Engineer: The target is a DUF4625 domain-containing protein from Bacteroidota, possibly just one domain of it: MKKILIVLVLAFVAMSCSDDDAQMFFFELVPTASVENVPEKFILNQADTLVVRFARPSICHSFQGFEFEREGNTRKIAVVTRVLEGGDQCVDPDEEDRVVPFIFRPEATGTVVLRFFQGDDADGEQQFLDIEVPIEEE

The starting binder is a nanobody, numbered sequentially along its chain rather than by an antibody scheme: QVQLQESGGGLVQAGGSLRLSCAASAAIFSNNNMGWYRQAPGKERAAAAAAFIDGNVFAADSVKGRFTISRDNAKNTVYLQMNSLKPEDTAVYYCAAFNLLNRQTIYWGQGTQVTVSS

A model of the two together, with the target as the first chain:
């Protein structure tokens, strides 16, 4: 089953000065390269900071934040970038991976599965890096 | 089954203000970015502002400094405060809920008309 991309704001022929609502950018998920500083357990109601690394696909990408989707004990997590429209000017940045903090505060005991988005496979199915961590009261 | 419910539209003089509200179910609100899109006559629907789940906000250049989006997580409601309104802000404003991880579904409200007279 092919998923349909939902929300893009596009600027095209209306690149003239008169189209004030034309977007000069869009949002894009970027694959997580790695996740570090994962504790052996989370403590209920206490924040922990994990280290998330990703490569910018181009110099036009900048970190916007994290996308989330929760279902039961799983948390899908994705890096979101804001992408300035630049066509052929958006070259590869030739840089080390970007490092951003991901803060997690559990609200219930049990086990959480953190699912970090890692791109689509050849069939368009989303791939994830799954990290299972227990949540305890102490 | 509960969808998005907009309110607060209407007729206003240029230079005036309106506040749009969009109430959502807890399930939709907690798992989605919330945004306001607008469609002027003869134009395509375009994003005006969005409030992301992580707390970050977006505003189109045409409305920066005049429109402010905010989320009230306790009321499952997103607001669009529109100040210094201009006739070109006349449009149907739609509340939307979307998540880039869930590419199959975007939730839309019915739309609320905002008319700015000169």

Where does it sit?

Analyst: Mainly on the target's strands. The binder's CDR3 lays L100 and L101 against a patch that includes target L29, E67 and A78, while its CDR2 meets target F25, F27 and the backbone at Q64 and F66. All structures and binding changes here come from computation, with nothing measured in the lab.

Engineer: Does F98->W + N102->R, in CDR3, help or hurt?

Analyst: It is predicted to help, and becomes the running best. The pose shifts, and binder residue 98 trades contact with target V7 for F27. N102 only grazes target E69, whereas arginine forms a salt bridge with it. Aromatic packing and charge pairing are both plausible gains, but their shares can't be separated.

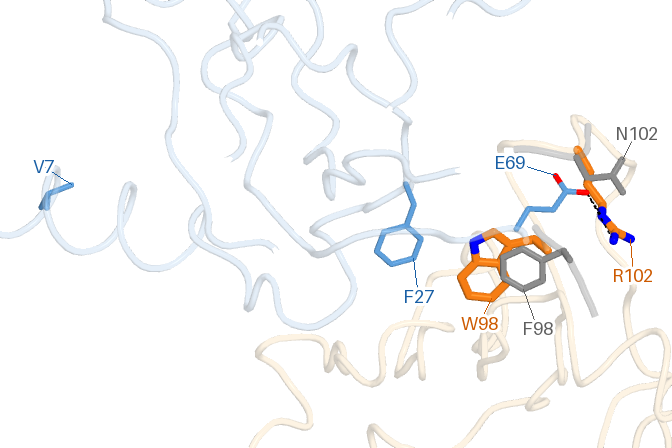
F98->W + N102->R near target V7, F27 and E69, with old side chains gray, new ones orange and target residues blue. Each close-up shows one of several predicted models, with close polar atoms joined by dashes; a bond that most other predictions lack is treated as absent in the text.

Engineer: If L101->F is made next, does binding suffer?

Analyst: No, predicted binding improves, and the mutation is carried forward. Leucine already touches target L29, E67, F68, K76, A78, F117 and F128. Phenylalanine keeps these and adds E69 and I77, though a backbone hydrogen bond to E67 goes as the pose shifts. The flat, nonpolar ring probably fills this pocket more completely.

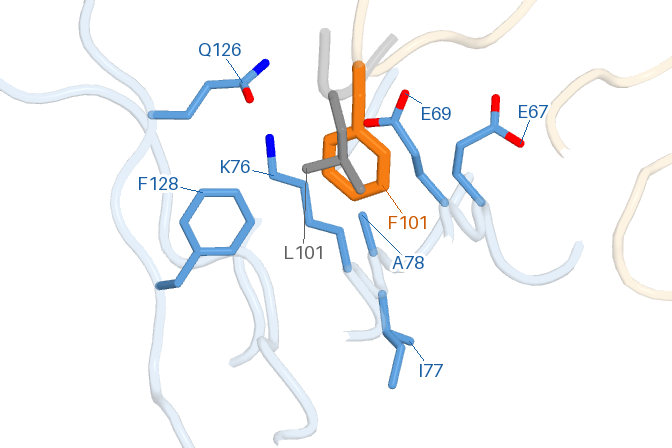
L101->F among target E67, E69, K76, I77, A78, Q126 and F128.

Engineer: Would F52->T + F101->Y + I106->F count as affinity-maturing?

Analyst: No, predicted affinity erodes sharply, and no reliable pose emerges. In the running best, CDR2's F52 lies against target F27 and Q64, F101 fills its pocket, and CDR3's I106 touches target V7. Shrinking residue 52 or pushing a hydroxyl into the pocket could be costly, but no single mutation can be blamed.

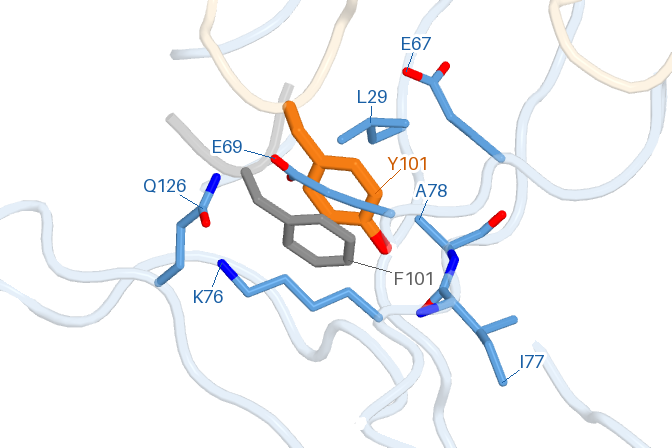
F101->Y with target L29, E67, E69, K76, I77, A78 and Q126.

Engineer: Does I53->V in CDR2 help or hurt?

Analyst: It hurts in the prediction, so isoleucine stays. I53 touches target E67 and F68, while the shorter valine reaches only F68. The pose shifts, and the binder's S30 and N31 lose contacts with target R70. The missing methyl group may loosen this edge of the interface.

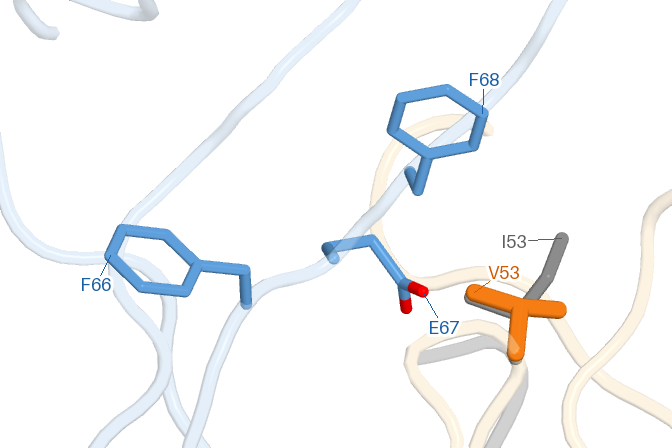
I53->V beside target F66, E67 and F68.

Engineer: With F101->W, would binding suffer?

Analyst: Yes, modelled binding suffers badly, and F101 is kept. Tryptophan reaches most of the same pocket but loses target F68 and the backbone hydrogen bond to Q126. The pose moves, costing CDR1 contacts with target E69 and R70. The double ring seems too bulky to sit as phenylalanine does.

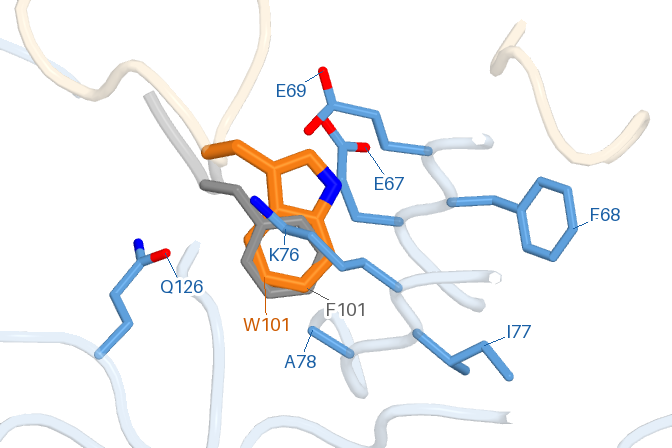
F101->W among target E67, F68, E69, K76, I77, A78 and Q126.

Engineer: Is L100->I + R102->Y + R103->G an affinity-maturing change?

Analyst: No, predicted affinity falls steeply, and the design is dropped. Isoleucine keeps leucine's contacts, but tyrosine replaces the salt bridge to target E69 with a hydrogen bond. Glycine gives up R103's salt bridge to target D120 and its packing on Q126. Binder F101 also loses its backbone bond to Q126. Lost charge pairing or a floppier CDR3 could each contribute.

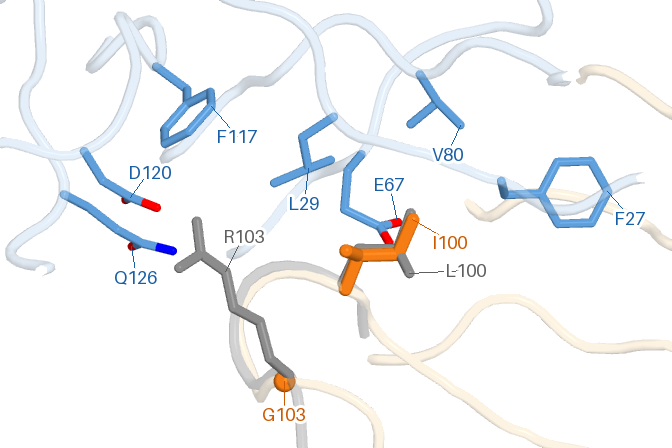
L100->I and R103->G with target F27, L29, E67, V80, D120 and Q126.

Engineer: What about N31->S in CDR1: help or hurt?

Analyst: Neither, by the prediction, so N31 stays. Asparagine touches target E69 and R70 and hydrogen-bonds to the R70 backbone, while serine makes no lasting contact. Those interactions apparently count for little.

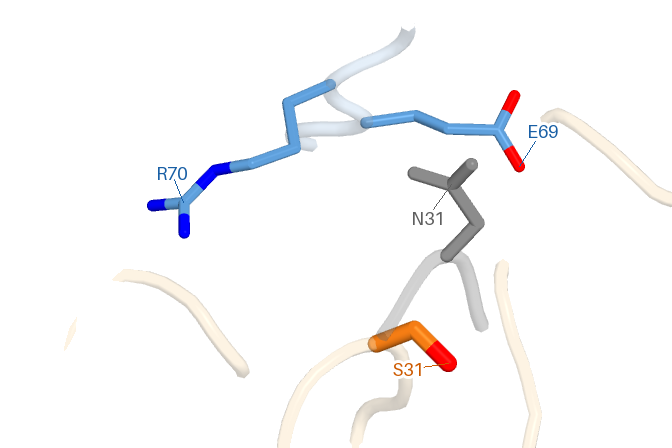
N31->S near target E69 and R70.

Engineer: If CDR2 takes N56->S + V57->T + F58->S, does binding suffer?

Analyst: No, it is expected to improve, making this the running best. Binder S56 keeps asparagine's hydrogen bond to the target Q64 backbone and adds one to its side chain. T57 bonds to Q64 through its own backbone, where valine only brushes it. S58 gives up phenylalanine's packing on target F25, but touches F27 and hydrogen-bonds to Q64 and R82.

The pose shifts, bringing binder A47, A50 and F52 onto target F25, F27 and V80, respectively, while CDR1 loses contacts. Small polar side chains may let this face settle closer.

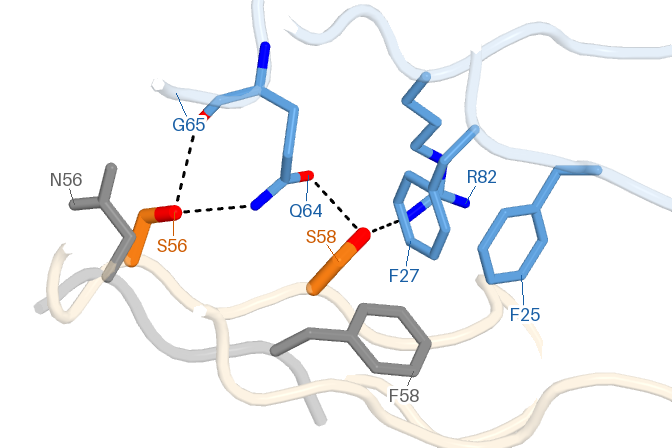
F58->S and N56->S with target F25, F27, Q64, G65 and R82.

Engineer: Would the reversal S58->F mature affinity?

Analyst: No, it erodes predicted affinity, so S58 stays. The ring lies against target F25, F27 and R82, but serine's hydrogen bonds vanish, as do those new contacts from binder A47, A50 and F52. This isolates serine as a contributor, and suggests that a bulky residue here props its neighbours away from the target.

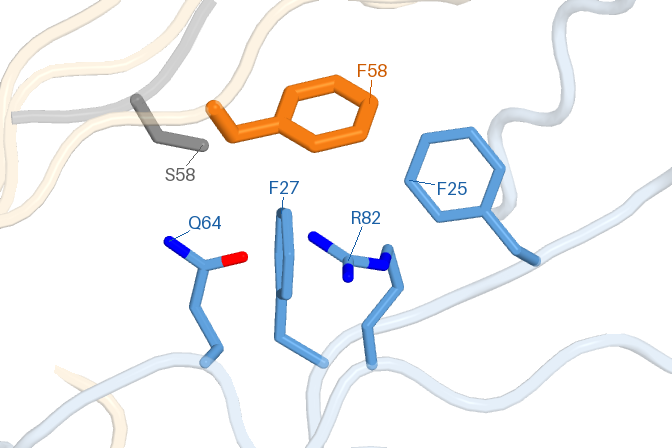
S58->F with target F25, F27, Q64 and R82.

Engineer: Does I53->L help or hurt?

Analyst: The prediction says it helps, and L53 joins the running best. In this pose either side chain only skims target E67 and F68, and binder D54 loses its contact with target G65. The contacts don't explain the gain.

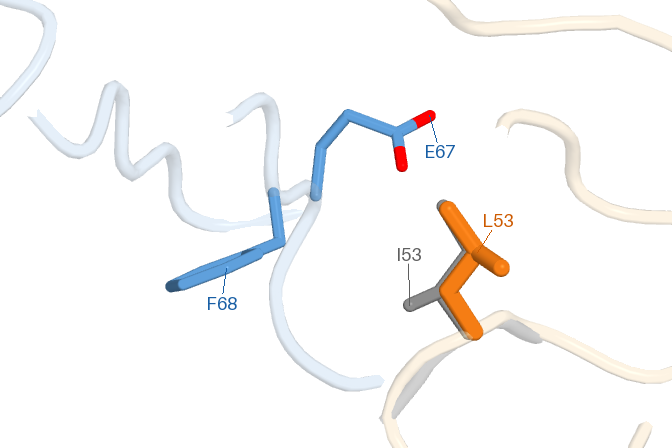
I53->L beside target E67 and F68.

Engineer: Would binding suffer under N33->D + S58->L?

Analyst: Yes, heavily in the prediction, and neither is kept. CDR1's N33 hydrogen-bonds to target E67, whereas aspartate puts a negative charge beside that glutamate. Leucine at 58 touches target L10 and F27 but cannot make serine's hydrogen bonds, and binder A47 and A50 again leave target F25 and F27. Repulsion and bulk may both contribute.

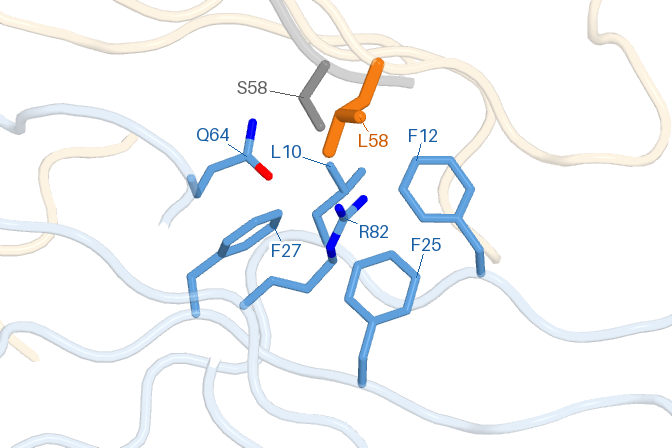
S58->L with target L10, F12, F25, F27, Q64 and R82.

Engineer: Does F52->Q + N99->V + F101->N count as affinity maturation?

Analyst: No, predicted affinity collapses, with no trustworthy pose, so the running best stands. Both of the binder's rings, which cover largely nonpolar target surface, become polar amides. Valine also lacks the amide of N99, a CDR3 residue that touches target E67 and hydrogen-bonds to the F68 backbone. Any of these could matter.

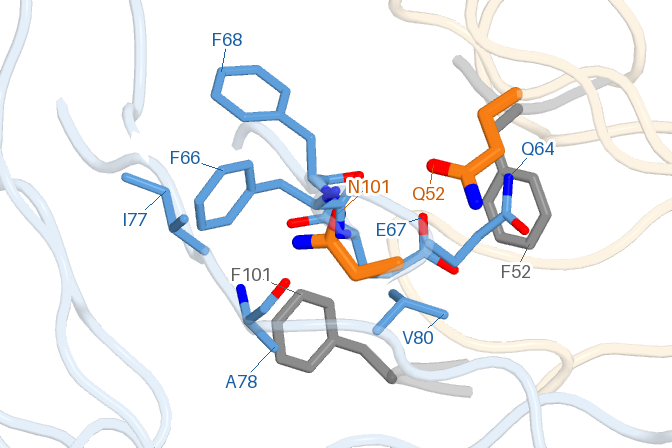
F101->N and F52->Q, laid onto the earlier pose, with target Q64, F66, E67, F68, I77, A78 and V80.

Engineer: Does A59->R + L100->F + F101->I help or hurt?

Analyst: It is predicted to hurt a great deal, and is discarded. CDR2's residue 59 keeps its backbone hydrogen bond to target R82, and F100 keeps leucine's contacts except target V80. Isoleucine at 101, however, packs against only K76 and F128 of the target pocket. That vacated space is the likeliest cause, though the mutation isn't isolated.

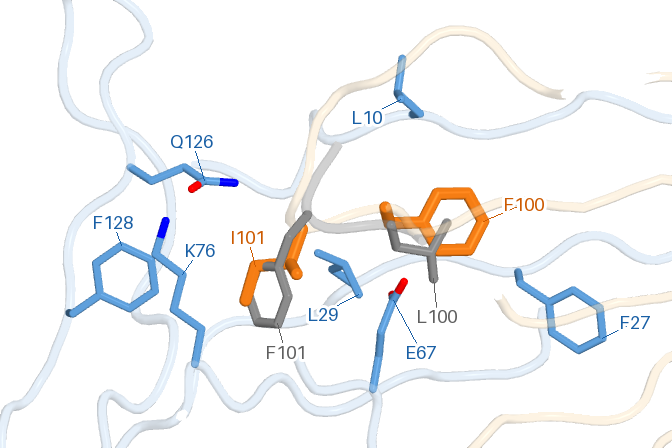
F101->I and L100->F with target F27, L29, E67, K76, Q126 and F128.

Engineer: If F101->E is made alone, does binding suffer?

Analyst: Yes, predicted binding drops sharply, so F101 remains. Glutamate makes backbone hydrogen bonds to target E67 and Q126, but its packing shrinks to K76 and A78, and its charge sits near target E67 and E69. Binder N99 also loses its bond to the target F68 backbone. An acid seems poorly suited to a greasy pocket with an acidic rim.

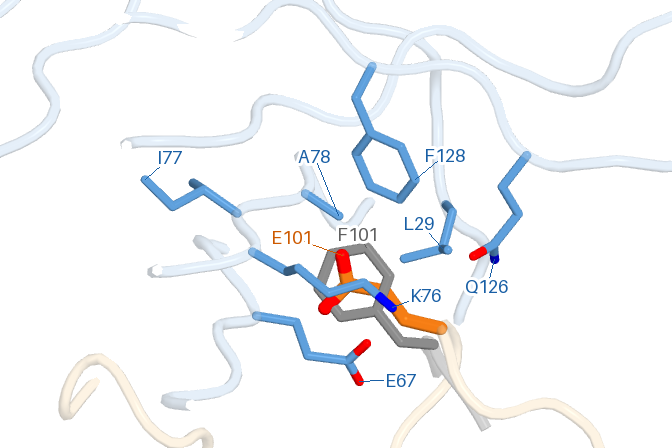
F101->E among target L29, E67, K76, I77, A78, Q126 and F128.

Engineer: Would R103->E be affinity-maturing?

Analyst: No, predicted affinity stays about flat, and R103 is retained. The salt bridge to target D120 and the packing on Q126 both go, and glutamate finds no stable partner. That bridge appears dispensable, so its loss alone probably doesn't account for the earlier drop in the design containing R103->G.

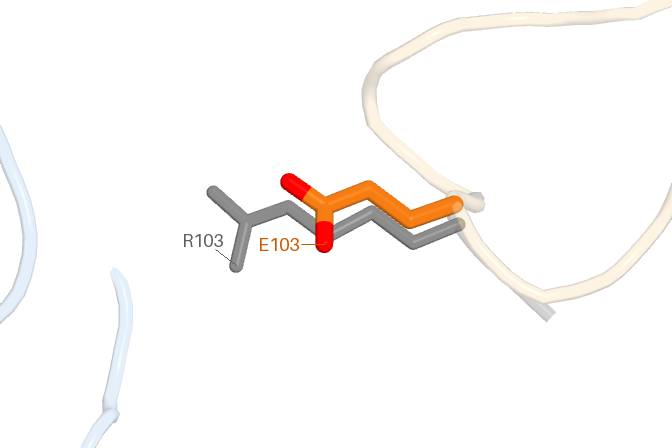
R103->E, with the old binder laid onto the new pose and no target residue close enough to draw.

Engineer: Does L100->M help or hurt?

Analyst: Neither, as modelled, so leucine stays. Methionine keeps the packing on target F27, L29, E67 and V80 and the backbone hydrogen bond to E67, and adds E28. Either flexible nonpolar chain seems to cover this patch adequately.

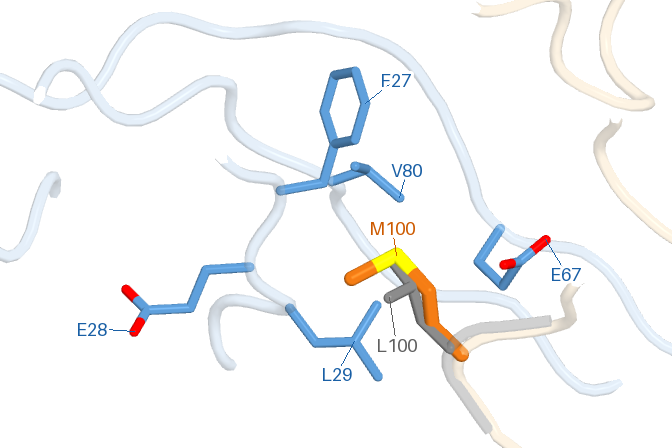
L100->M with target F27, E28, L29, E67 and V80.

Engineer: Would F52->L make binding suffer?

Analyst: No, it is expected to hold roughly steady, and F52 is kept. Leucine still touches target F27 and Q64 but misses V80. Binder S58 loses its hydrogen bond to target Q64, while D54 gains contact with target F68. An aromatic ring apparently isn't essential here.

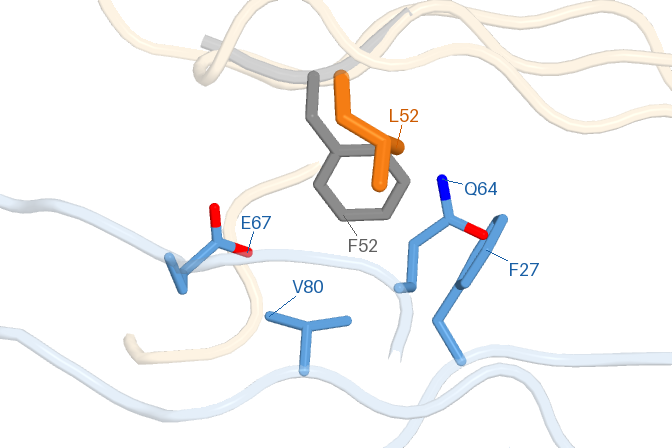
F52->L with target F27, Q64, E67 and V80.

Engineer: Is A59->W an affinity-maturing mutation?

Analyst: No, computed affinity is essentially unchanged, and alanine stays. Both residues hydrogen-bond to target R82 through their backbone, which probably explains why the side chain makes so little difference.

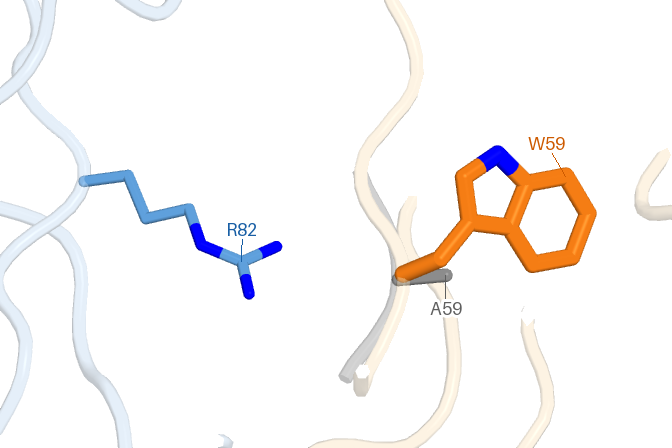
A59->W beside target R82.

Engineer: Which design is best overall?

Analyst: The one carrying I53->L + N56->S + V57->T + F58->S + F98->W + L101->F + N102->R. It is predicted to bind far better than the start, with a confidently modelled interface.

Its sequence is: QVQLQESGGGLVQAGGSLRLSCAASAAIFSNNNMGWYRQAPGKERAAAAAAFLDGSTSAADSVKGRFTISRDNAKNTVYLQMNSLKPEDTAVYYCAAWNLFRRQTIYWGQGTQVTVSS

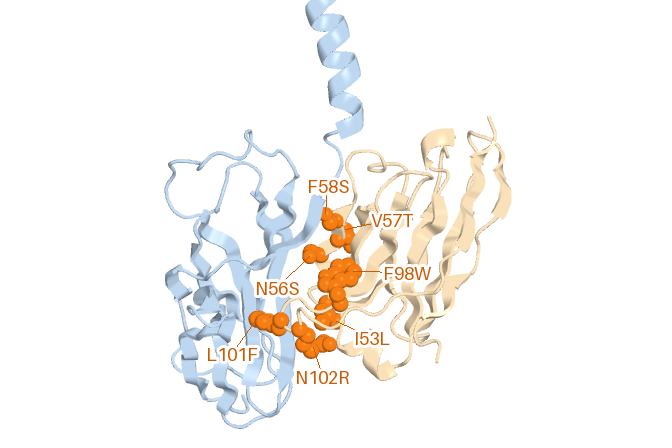
The whole final complex, with the target pale blue, the binder pale orange and side chains that differ from the start as orange spheres.

Engineer: So what does this target want from a binder?

Analyst: The predictions favor phenylalanine at binder position 101, in the pocket formed by target L29, F68, I77, A78, F117 and F128. Leucine does less well, and tryptophan or glutamate far worse. Leucine or methionine suits position 100, and phenylalanine or leucine suits 52, both covering target F27. W98 on target F27 and R102 against target E69 are favored as a pair.

In CDR2, they favor small polar residues at 56 to 58, hydrogen-bonding to target Q64 and R82, with the clearest evidence for S58. Leucine is preferred at 53, for reasons that remain unclear. Binder positions 31, 59 and 103 look tolerant.

The things to avoid are bulk at 58, an oversized or poorly filling residue at 101, and negative charge next to target E67 and E69.